Supplementary Note: Sequence changes in an antibody Fv against a hemerythrin-like domain-containing protein

The target is a hemerythrin-like domain-containing protein from unclassified Candidatus Epulonipiscium.

Target sequence: MIKWQDSYKVGIDMVDEQHKVLFDIVIQTEHILNQYAYDKYDSIIELLQKLKEYTIFHFEQEEEIMIKANYNKFFEHKVLHTDFIEKLEELVGGVDIQTDDEVIKNILIFLIEWLTEHILKVDKNMAKKISDI

Starting antibody Fv, heavy chain variable domain (HC) and light chain variable domain (LC), each numbered sequentially from its first residue: VH: QVQLQESGPGLVKPSETLSLTCSISGVSFFSNYFSWIRQSPGKGLEWIGYIYFPGRTKYNPSLKSRLTISVDTSKNQFSLKITSVTAADTAVYYCASEDFVYPTGFDYWGQGTPVTVSS VL: EIVLTQSPATLSVSPGGRASLSCRASQSVRNHLSWYQQKPGQAPRLVIYGGSNLATDISPRFSGSRSGTDFNLTISRMQSGDFAVYFCQQDLNGLNTFGQGTKLEIK

A model of the two together, with the target as the first chain:
Amino acid sequence: MIKWQDSYKVGIDMVDEQHKVLFDIVIQTEHILNQYAYDKYDSIIELLQKLKEYTIFHFEQEEEIMIKANYNKFFEHKVLHTDFIEKLEELVGGVDIQTDDEVIKNILIFLIEWLTEHILKVDKNMAKKISDI
Amino acid sequence: QVQLQESGPGLVKPSETLSLTCSISGVSFFSNYFSWIRQSPGKGLEWIGYIYFPGRTKYNPSLKSRLTISVDTSKNQFSLKITSVTAADTAVYYCASEDFVYPTGFDYWGQGTPVTVSS
Amino acid sequence: EIVLTQSPATLSVSPGGRASLSCRASQSVRNHLSWYQQKPGQAPRLVIYGGSNLATDISPRFSGSRSGTDFNLTISRMQSGDFAVYFCQQDLNGLNTFGQGTKLEIK
């Protein structure tokens, strides 16, 4: 079961709020996937599209922060963002009303594992470096 | 506690620009849609457009060419501009919000502000 | 454009009675339909969302249902505060439209 934790905060309020929104979308999608509703797949597809749109927005916001701070690892960080968006577009674009629940579950596991690792290792280091200016 | 409040001039001359502002408290621009909706005797309730994720908008196609919705996150405000107004733009204007992740319809509304387009 | 057609235009109901209001969509909106109550001089107030979900602080005397493109709002045991204009609204694909309203008045 996926859960947001305060230990995921990186210390930039806007970034922390947006990370929580990303987690909330995945958590809501998992919740709907576990329901006995024959129309749940339309809702799941809608939430996955919201996740894609929000991820693009969120990465743009982080990249703007890095540019304004002249963050020395900006290009390395942006490559990680670009690679994830490409993977996310592939995974979300392949989901339809005929997609097996196990496929959707594996997508959610991948997304949460990637987000958690990115936040704790990459975004946290970014936030620390920016605050040290 | 969520609060939305519209402000702006109540009278606008034909062919000029209508400008309104909505002040927001208790909700976030990062997790909500913010809409303008108007109500007139001839057309009832009409959705004008929304803004979300500061800078992303969707407009009612029938009005799109005359609309701008914008946000000032530092003031917790979003705004509506309608250019080249006519008598058909006379209405009560509402701002409203809806949660992005957990959609519940427009669950918060301002009190509304009447706007008259007249010479 | 998705058109929502409400019927009847006016419905007269005795206090304590039951009201049933109809909203028909011109094409499928799935469960993307909400109902609003509006009293004179006030903003609309959300009563039902997602076709059948009760909004915060709304009496369970209100219920929503769907059959295909036909949606209904039912109010049982009508109270004085329930006499108002009711609007349906759809938000499929982020393009919002409203029905023309049903006036619910005391018989």
């Amino acid at each position: 079961m996926i859960k947001w934790q305060d230990s995921y905060k990186v210390g930039i309020d806007m970034v922390d709020e947006q990370h929580k929104v990303l987690f909330d979308i995945v958590i809501q999608t998992e919740h709907i996937l576990n329901q006995y509703a024959y129309d749940k797949y339309d809702s799941i597809i809608e939430l996955l599209q919201k996740l894609k749109e929000y991820t693009i927005f969120h990465f743009e916001q982080e990249e703007e922060i890095m540019i304004k701070a002249n963050y020395n690892k900006f290009f390395e960080h942006k490559v990680l963002h670009t690679d994830f968006i490409e993977k996310l577009e592939e995974l979300v674009g392949g989901v339809d009303i005929q997609t097996d629940d196990e496929v959707i579950k594996n997508i959610l596991i991948f997304l949460i594992e990637w987000l958690t690792e990115h936040i704790l290792k990459v975004d946290k280091n970014m936030a620390k470096k920016i605050s040290d200016i | 506690q969520v609060q939305l409040q519209e402000s702006g001039p109540g009278l606008v001359k034909p062919s000029e620009t209508l400008s309104l502002t909505c002040s927001i408290s208790g909700v976030s621009f990062f997790s909500n849609y913010f809409s303008w909706i108007r109500q007139s005797p001839g057309k009832g309730l009409e959705w004008i457009g929304y803004i979300y994720f500061p800078g992303r908008t969707k407009y009612n196609p029938s009005l799109k060419s005359r609309l701008t919705i914008s946000v000032d996150t530092s003031k917790n405000q979003f705004s509506l501009k309608i250019t080249s107004v006519t008598a058909a733009d006379t209405a009560v204007y509402y701002c409203a919000s809806e949660d992005f992740v957990y959609p519940t319809g427009f669950d918060y509304w301002g009190q509304g502000t009447p706007v008259t387009v007249s010479s | 454009e998705i058109v929502l057609t409400q019927s009847p235009a006016t419905l007269s109901v005795s206090p304590g009675g039951r009201a049933s209001l109809s909203c028909r969509a011109s094409q499928s909106v799935r469960n993307h339909l909400s109902w609003y109550q509006q009293k004179p001089g006030q903003a609309p107030r959300l009563v039902i969302y997602g076709g059948s979900n009760l909004a915060t602080d709304i009496s369970p005397r209100f219920s929503g249902s769907r059959s295909g493109t036909d949606f209904n709002l039912t109010i049982s045991r009508m109270q004085s505060g329930d006499f108002a204009v009711y609007f349906c609204q759809q938000d499929l694909n982020g393009l919002n439209t409203f029905g023309q309203g049903t006036k619910l008045e005391i018989k």

All structures and all effects on binding described here are computed with a model; none is measured.

1. Trial 1 makes two changes in HC, S31->Y and Y33->W, both in CDR-H1. In the template, which at this point is the starting antibody, HC S31 has only slight contact with target V21, and HC Y33 only slight contact with target K50. One would expect the Y31/W33 variant, compared with the template, to bind the target much more weakly. The template stays as it is. In the model, HC Y31 now lies against V21 and HC W33 against K50, so the contacts themselves do not explain the loss. One possible reason is that two larger side chains crowd a tight part of the interface.

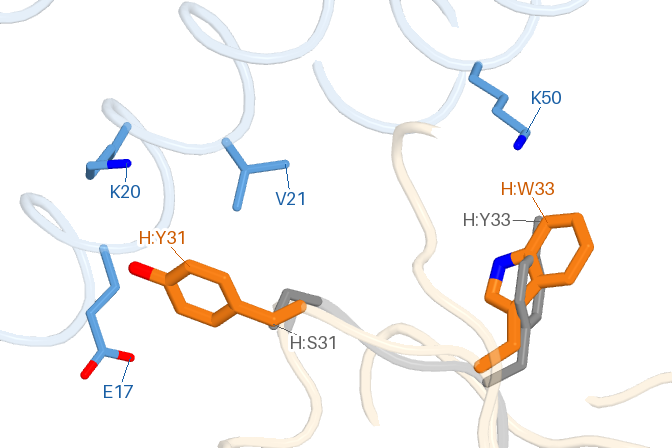
Close-up of HC S31->Y and Y33->W near target residues E17, K20, V21 and K50, with the old side chains in gray, the new ones in orange and the target in blue. In every panel, a dashed line is a polar contact in that particular model; a bond that most other predictions lack is treated as absent in the text.

2. Trial 2 pairs HC F30->K in CDR-H1 with HC Y52->E in CDR-H2. HC F30 rests against target M14, E17 and F57, and its backbone hydrogen-bonds to Y54. HC Y52 hydrogen-bonds to target E53. What this pair of changes does to predicted binding is weaken it, by a wide margin, and the template is kept. Neither new side chain settles into a reliable position in the model. A likely reason is that lysine gives up the aromatic surface of F30 while glutamate brings a negative charge towards the acidic E53, though the trial cannot divide the loss between them.

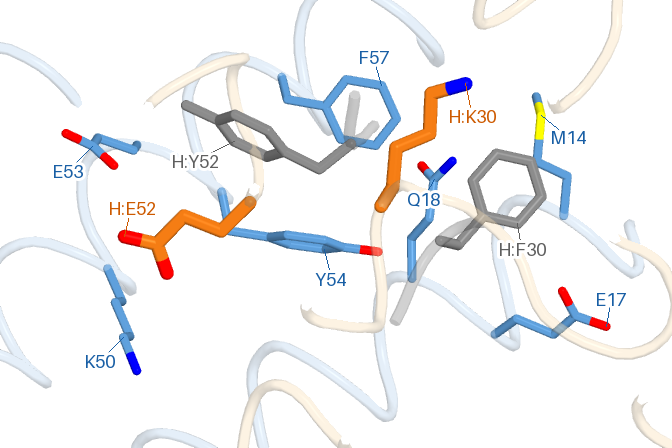
Close-up of HC F30->K and Y52->E near target residues M14, E17, E53, Y54 and F57.

3. Trial 3 is a single change in CDR-H3, HC Y102->S. The tyrosine lies against target Q28, a helical residue. Y102->S on the target: probable wash, with predicted binding about equal to that of the template, which is retained. The serine replaces the tyrosine's contact with a hydrogen bond to the same Q28. Presumably a small polar partner for a polar glutamine makes up for the lost aromatic surface.

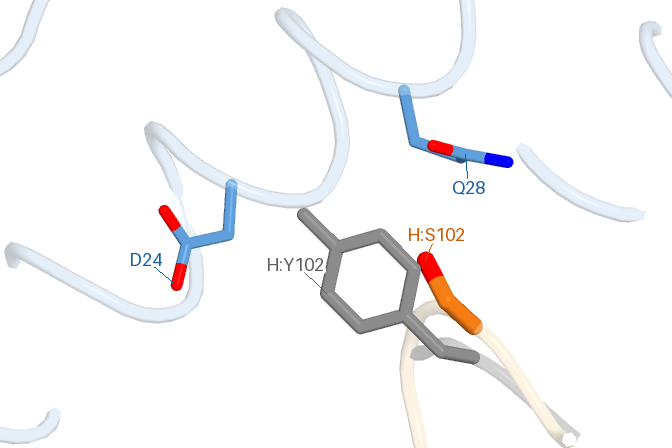
Close-up of HC Y102->S near target residues D24 and Q28.

4. Trial 4 changes HC R56->L in CDR-H2. The arginine lies against target F57 and forms a salt bridge with target E60. The thing to know about R56->L is that it is predicted to weaken the interaction with the target severely. The template does not change. The leucine has no dependable placement in the model. Leucine carries no charge and cannot replace the salt bridge to an acidic residue, which probably accounts for much of the loss.

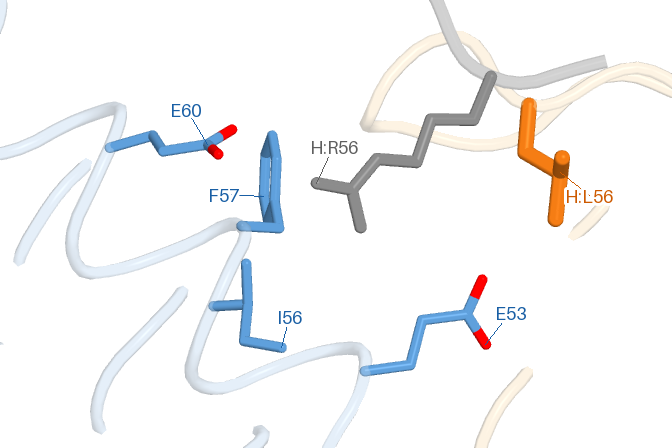
Close-up of HC R56->L near target residues E53, F57 and E60.

5. Trial 5 combines HC F30->W in CDR-H1 with HC F53->V in CDR-H2. HC F30 has the contacts given in trial 2; HC F53 lies against target E53, Y54 and F57. If the binder is edited by both changes, it is expected to bind the target about as strongly as before, and the template is kept. HC W30 keeps the contacts of F30, adds Q18, and gains a hydrogen bond to E17. HC V53 still touches Y54 and F57 but no longer E53. The larger aromatic at position 30 may offset the smaller side chain at position 53, but this pair alone cannot show it.

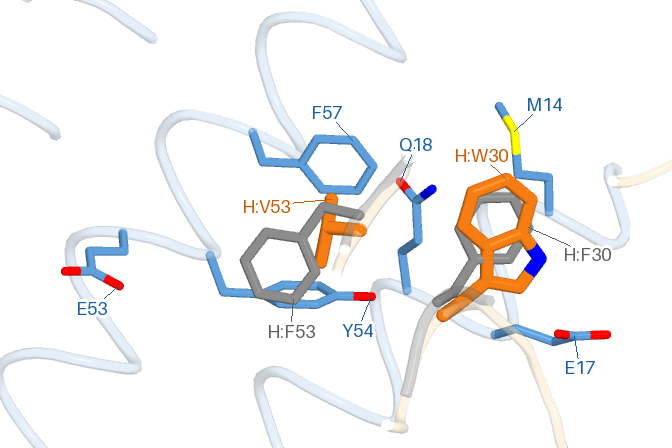
Close-up of HC F30->W and F53->V near target residues M14, E17, Q18, E53, Y54 and F57.

6. Trial 6 makes HC F53->V on its own, with F30 left in place. The phenylalanine has the same contacts with target E53, Y54 and F57 as in trial 5. So, the V53 variant versus the template: the variant is predicted to bind more weakly, and the template stands. HC V53 now keeps only a marginal contact with F57. Nearby, HC P54 comes to rest on target Y54, and HC F100 on target V21 and I25, but these gains do not appear to compensate. The likely reason is size, since valine offers much less nonpolar surface than phenylalanine.

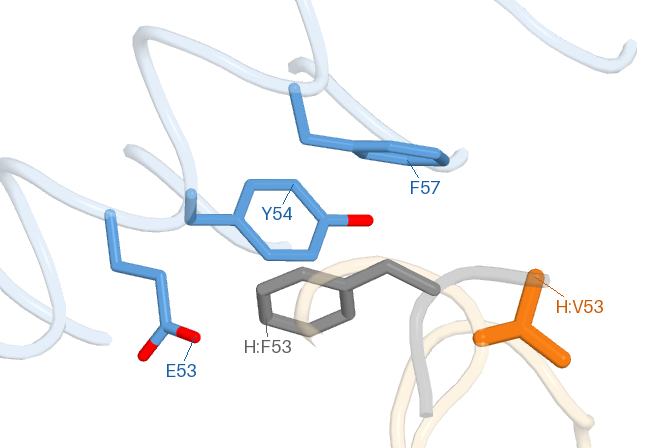
Close-up of HC F53->V near target residues E53, Y54 and F57.

7. Trial 7 changes HC F100->L in CDR-H3. The phenylalanine lies against target K50, and its backbone hydrogen-bonds to the same residue. One would expect the L100 variant, compared with the template, to bind the target about as tightly. The template is unchanged. HC L100 keeps both the backbone hydrogen bond and the side-chain contact with K50, and also touches Y54. Leucine is still large and nonpolar, so it can plausibly do the same job without an aromatic ring.

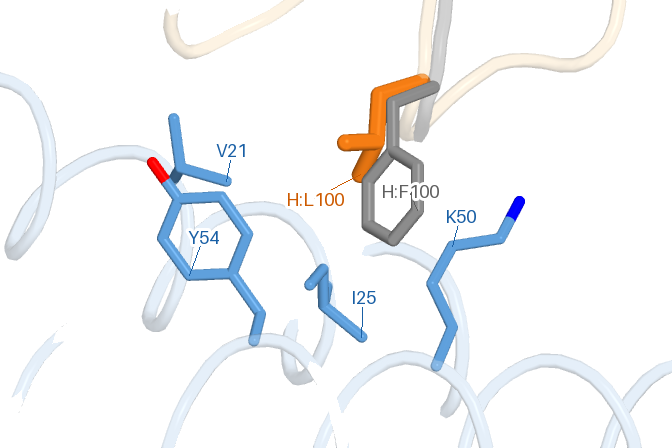
Close-up of HC F100->L near target residues V21, I25, K50 and Y54.

8. Trial 8 changes HC S28->G in CDR-H1. The serine hydrogen-bonds to target E17. What S28->G does to predicted binding is strengthen it, and G28 is carried forward into the template. The glycine itself has little contact with E17, but the backbones of HC F29, F30 and S31 now all hydrogen-bond to that glutamate. Glycine has no side chain, which may give the loop room to approach E17 more closely.

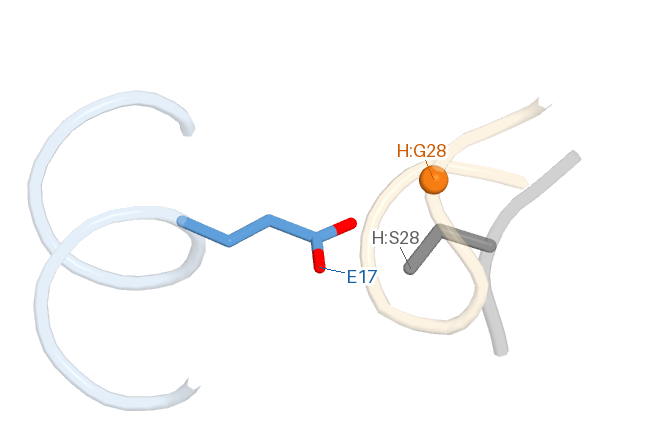
Close-up of HC S28->G near target residue E17.

9. Trial 9 changes HC F30->Y in the template that now contains G28. There HC F30 lies against target M14, E17, Q18 and F57, and its backbone hydrogen-bonds to E17 and Y54. F30->Y on the target: probable wash. The template keeps F30. The tyrosine reproduces every one of these contacts, while HC P54 loses its contact with F57. The two residues share an aromatic ring, which probably explains why they are so nearly interchangeable here.

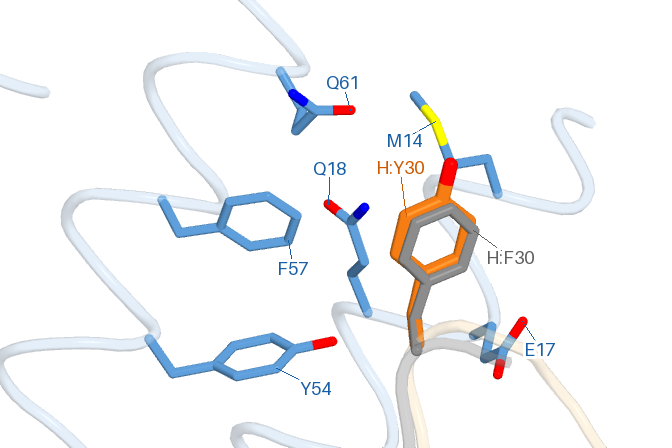
Close-up of HC F30->Y near target residues M14, E17, Q18, Y54, F57 and Q61.

10. Trial 10 moves to the light chain, with LC N31->F in CDR-L1. The asparagine has only a slight contact with target D39, a loop residue. The thing to know about N31->F is that it is predicted to leave the interaction with the target about as it was, and the template does not change. LC F31 touches D39 and S43, both only lightly. A nonpolar ring probably has little to gain beside an acidic and a polar residue.

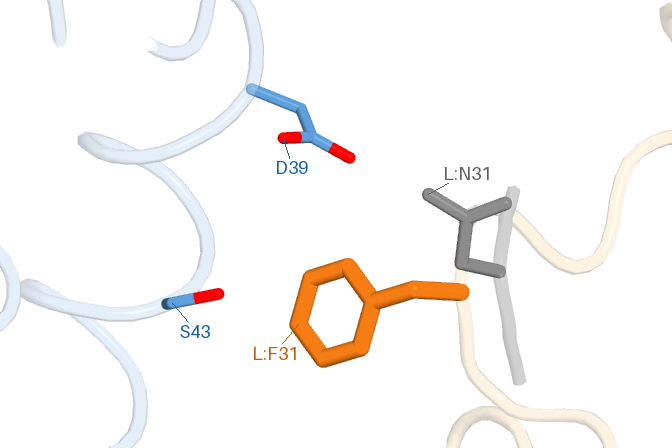
Close-up of LC N31->F near target residues D39 and S43.

11. Trial 11 changes one residue in each chain: HC F53->L in CDR-H2 and LC H32->R in CDR-L1. HC F53 lies against target Y54 and F57, and LC H32 has a slight contact with target E46. If the binder is edited by both changes, it is expected to bind the target more strongly, and both L53 and R32 enter the template. HC L53 keeps the contacts with Y54 and F57, while LC R32 forms a salt bridge with E46. The new pairing of opposite charges is a plausible source of the gain, but the two changes are not tested apart.

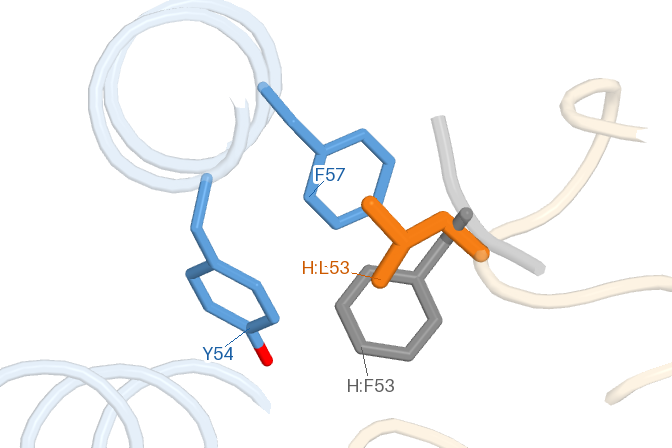
Close-up of HC F53->L near target residues Y54 and F57.

12. Trial 12 pairs HC F30->Y with HC R56->Y. HC F30 has the contacts listed in trial 9, and HC R56 now forms its salt bridge with target E53. So, the Y30/Y56 variant versus the template: the variant is predicted to bind more weakly, and the template is kept. HC Y30 retains all the contacts of F30, whereas HC Y56 has no stable contact with the target. Since F30->Y alone made little difference in trial 9, the loss of the arginine's charge is the likelier cause.

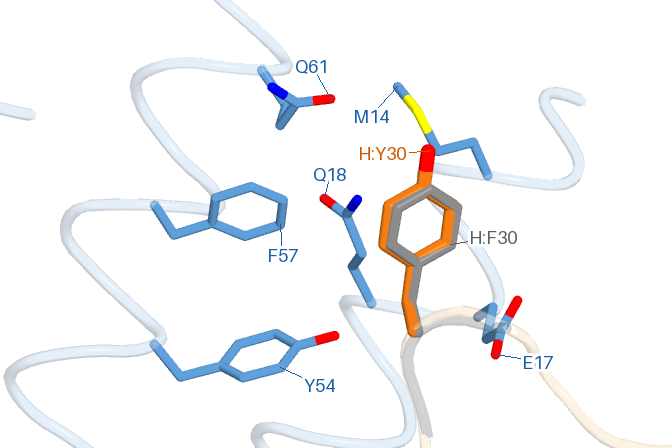
Close-up of HC F30->Y, one of the two changes, near target residues M14, E17, Q18, Y54, F57 and Q61.

13. Trial 13 pairs HC V101->I in CDR-H3 with LC R30->N in CDR-L1. HC V101 lies against target D24, I25 and Q28. LC R30 lies against target D42 and forms a salt bridge with target E46. One would expect the I101/N30 variant, compared with the template, to bind the target more weakly. The template remains the same. HC I101 keeps all three contacts, but LC N30 has no stable contact with the target; HC Y52 also loses its contact with E53, and HC Y102 its contact with D24. The missing positive charge at LC position 30 is the probable reason, although the pair is not separated.

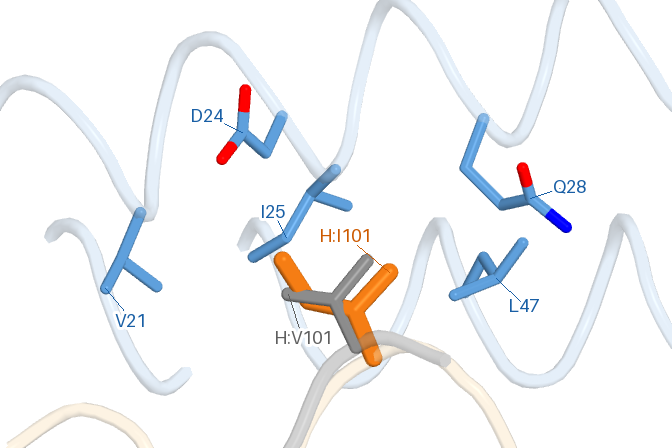
Close-up of HC V101->I, one of the two changes, near target residues V21, D24, I25, Q28 and L47.

14. Trial 14 changes HC P103->D in CDR-H3. The proline has no stable contact with the target. What P103->D does to predicted binding is strengthen it, and D103 joins the template. The aspartate forms a salt bridge with target K50, although it also sits near the like-charged E46, and HC Y102 loses its contact with D24. The attraction to the lysine presumably outweighs these costs.

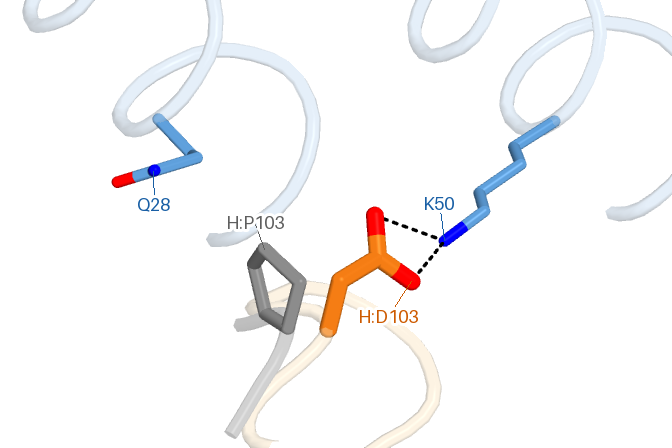
Close-up of HC P103->D near target residues Q28 and K50.

The best design is therefore the trial 14 variant, which carries S28->G, F53->L and P103->D in HC and H32->R in LC. It is predicted to bind far better than the starting antibody.

Final sequence: VH: QVQLQESGPGLVKPSETLSLTCSISGVGFFSNYFSWIRQSPGKGLEWIGYIYLPGRTKYNPSLKSRLTISVDTSKNQFSLKITSVTAADTAVYYCASEDFVYDTGFDYWGQGTPVTVSS VL: EIVLTQSPATLSVSPGGRASLSCRASQSVRNRLSWYQQKPGQAPRLVIYGGSNLATDISPRFSGSRSGTDFNLTISRMQSGDFAVYFCQQDLNGLNTFGQGTKLEIK

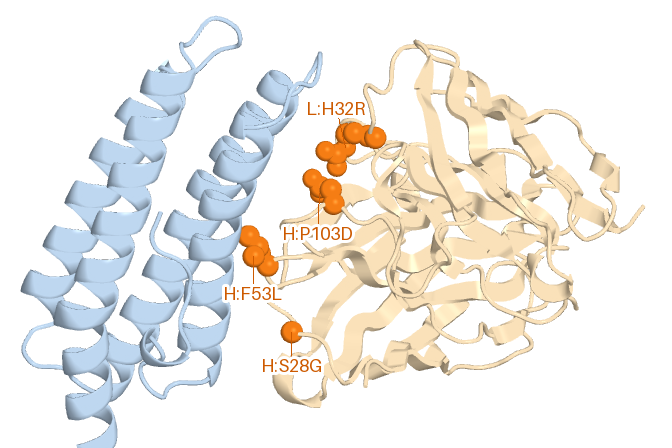
The whole final complex, with the target in pale blue, the binder in pale orange and the side chains that differ from the start shown as orange spheres.

Taken together, the predictions favor a binder that pairs nonpolar side chains with the target's M14, Y54 and F57 and places charges opposite its charged residues. HC position 30 appears to need an aromatic: phenylalanine and tyrosine perform alike, and tryptophan is tolerated alongside V53. Lysine there fares badly, though only in company with E52. HC position 53 favors a large nonpolar residue. Phenylalanine and leucine both appear in improved designs, while valine alone falls short. HC position 100 accepts phenylalanine or leucine against K50.

Much of the rest is charge. The target presents E53 and E60 to HC position 56, where arginine is favored and neither leucine nor, probably, tyrosine is an adequate substitute. It presents D42 and E46 to the light chain, where arginine at positions 30 and 32 looks favorable, though neither is tested alone. K50 is the exception, a basic residue that an aspartate at HC position 103 can meet. Near E17, glycine at HC position 28 is favored, apparently because neighboring backbone can then reach the glutamate.

The predictions advise against placing an acid near E53, removing the arginine at HC position 56, or enlarging HC positions 31 and 33 together. HC position 102 and LC position 31 look more permissive, as the single changes tried there make little predicted difference.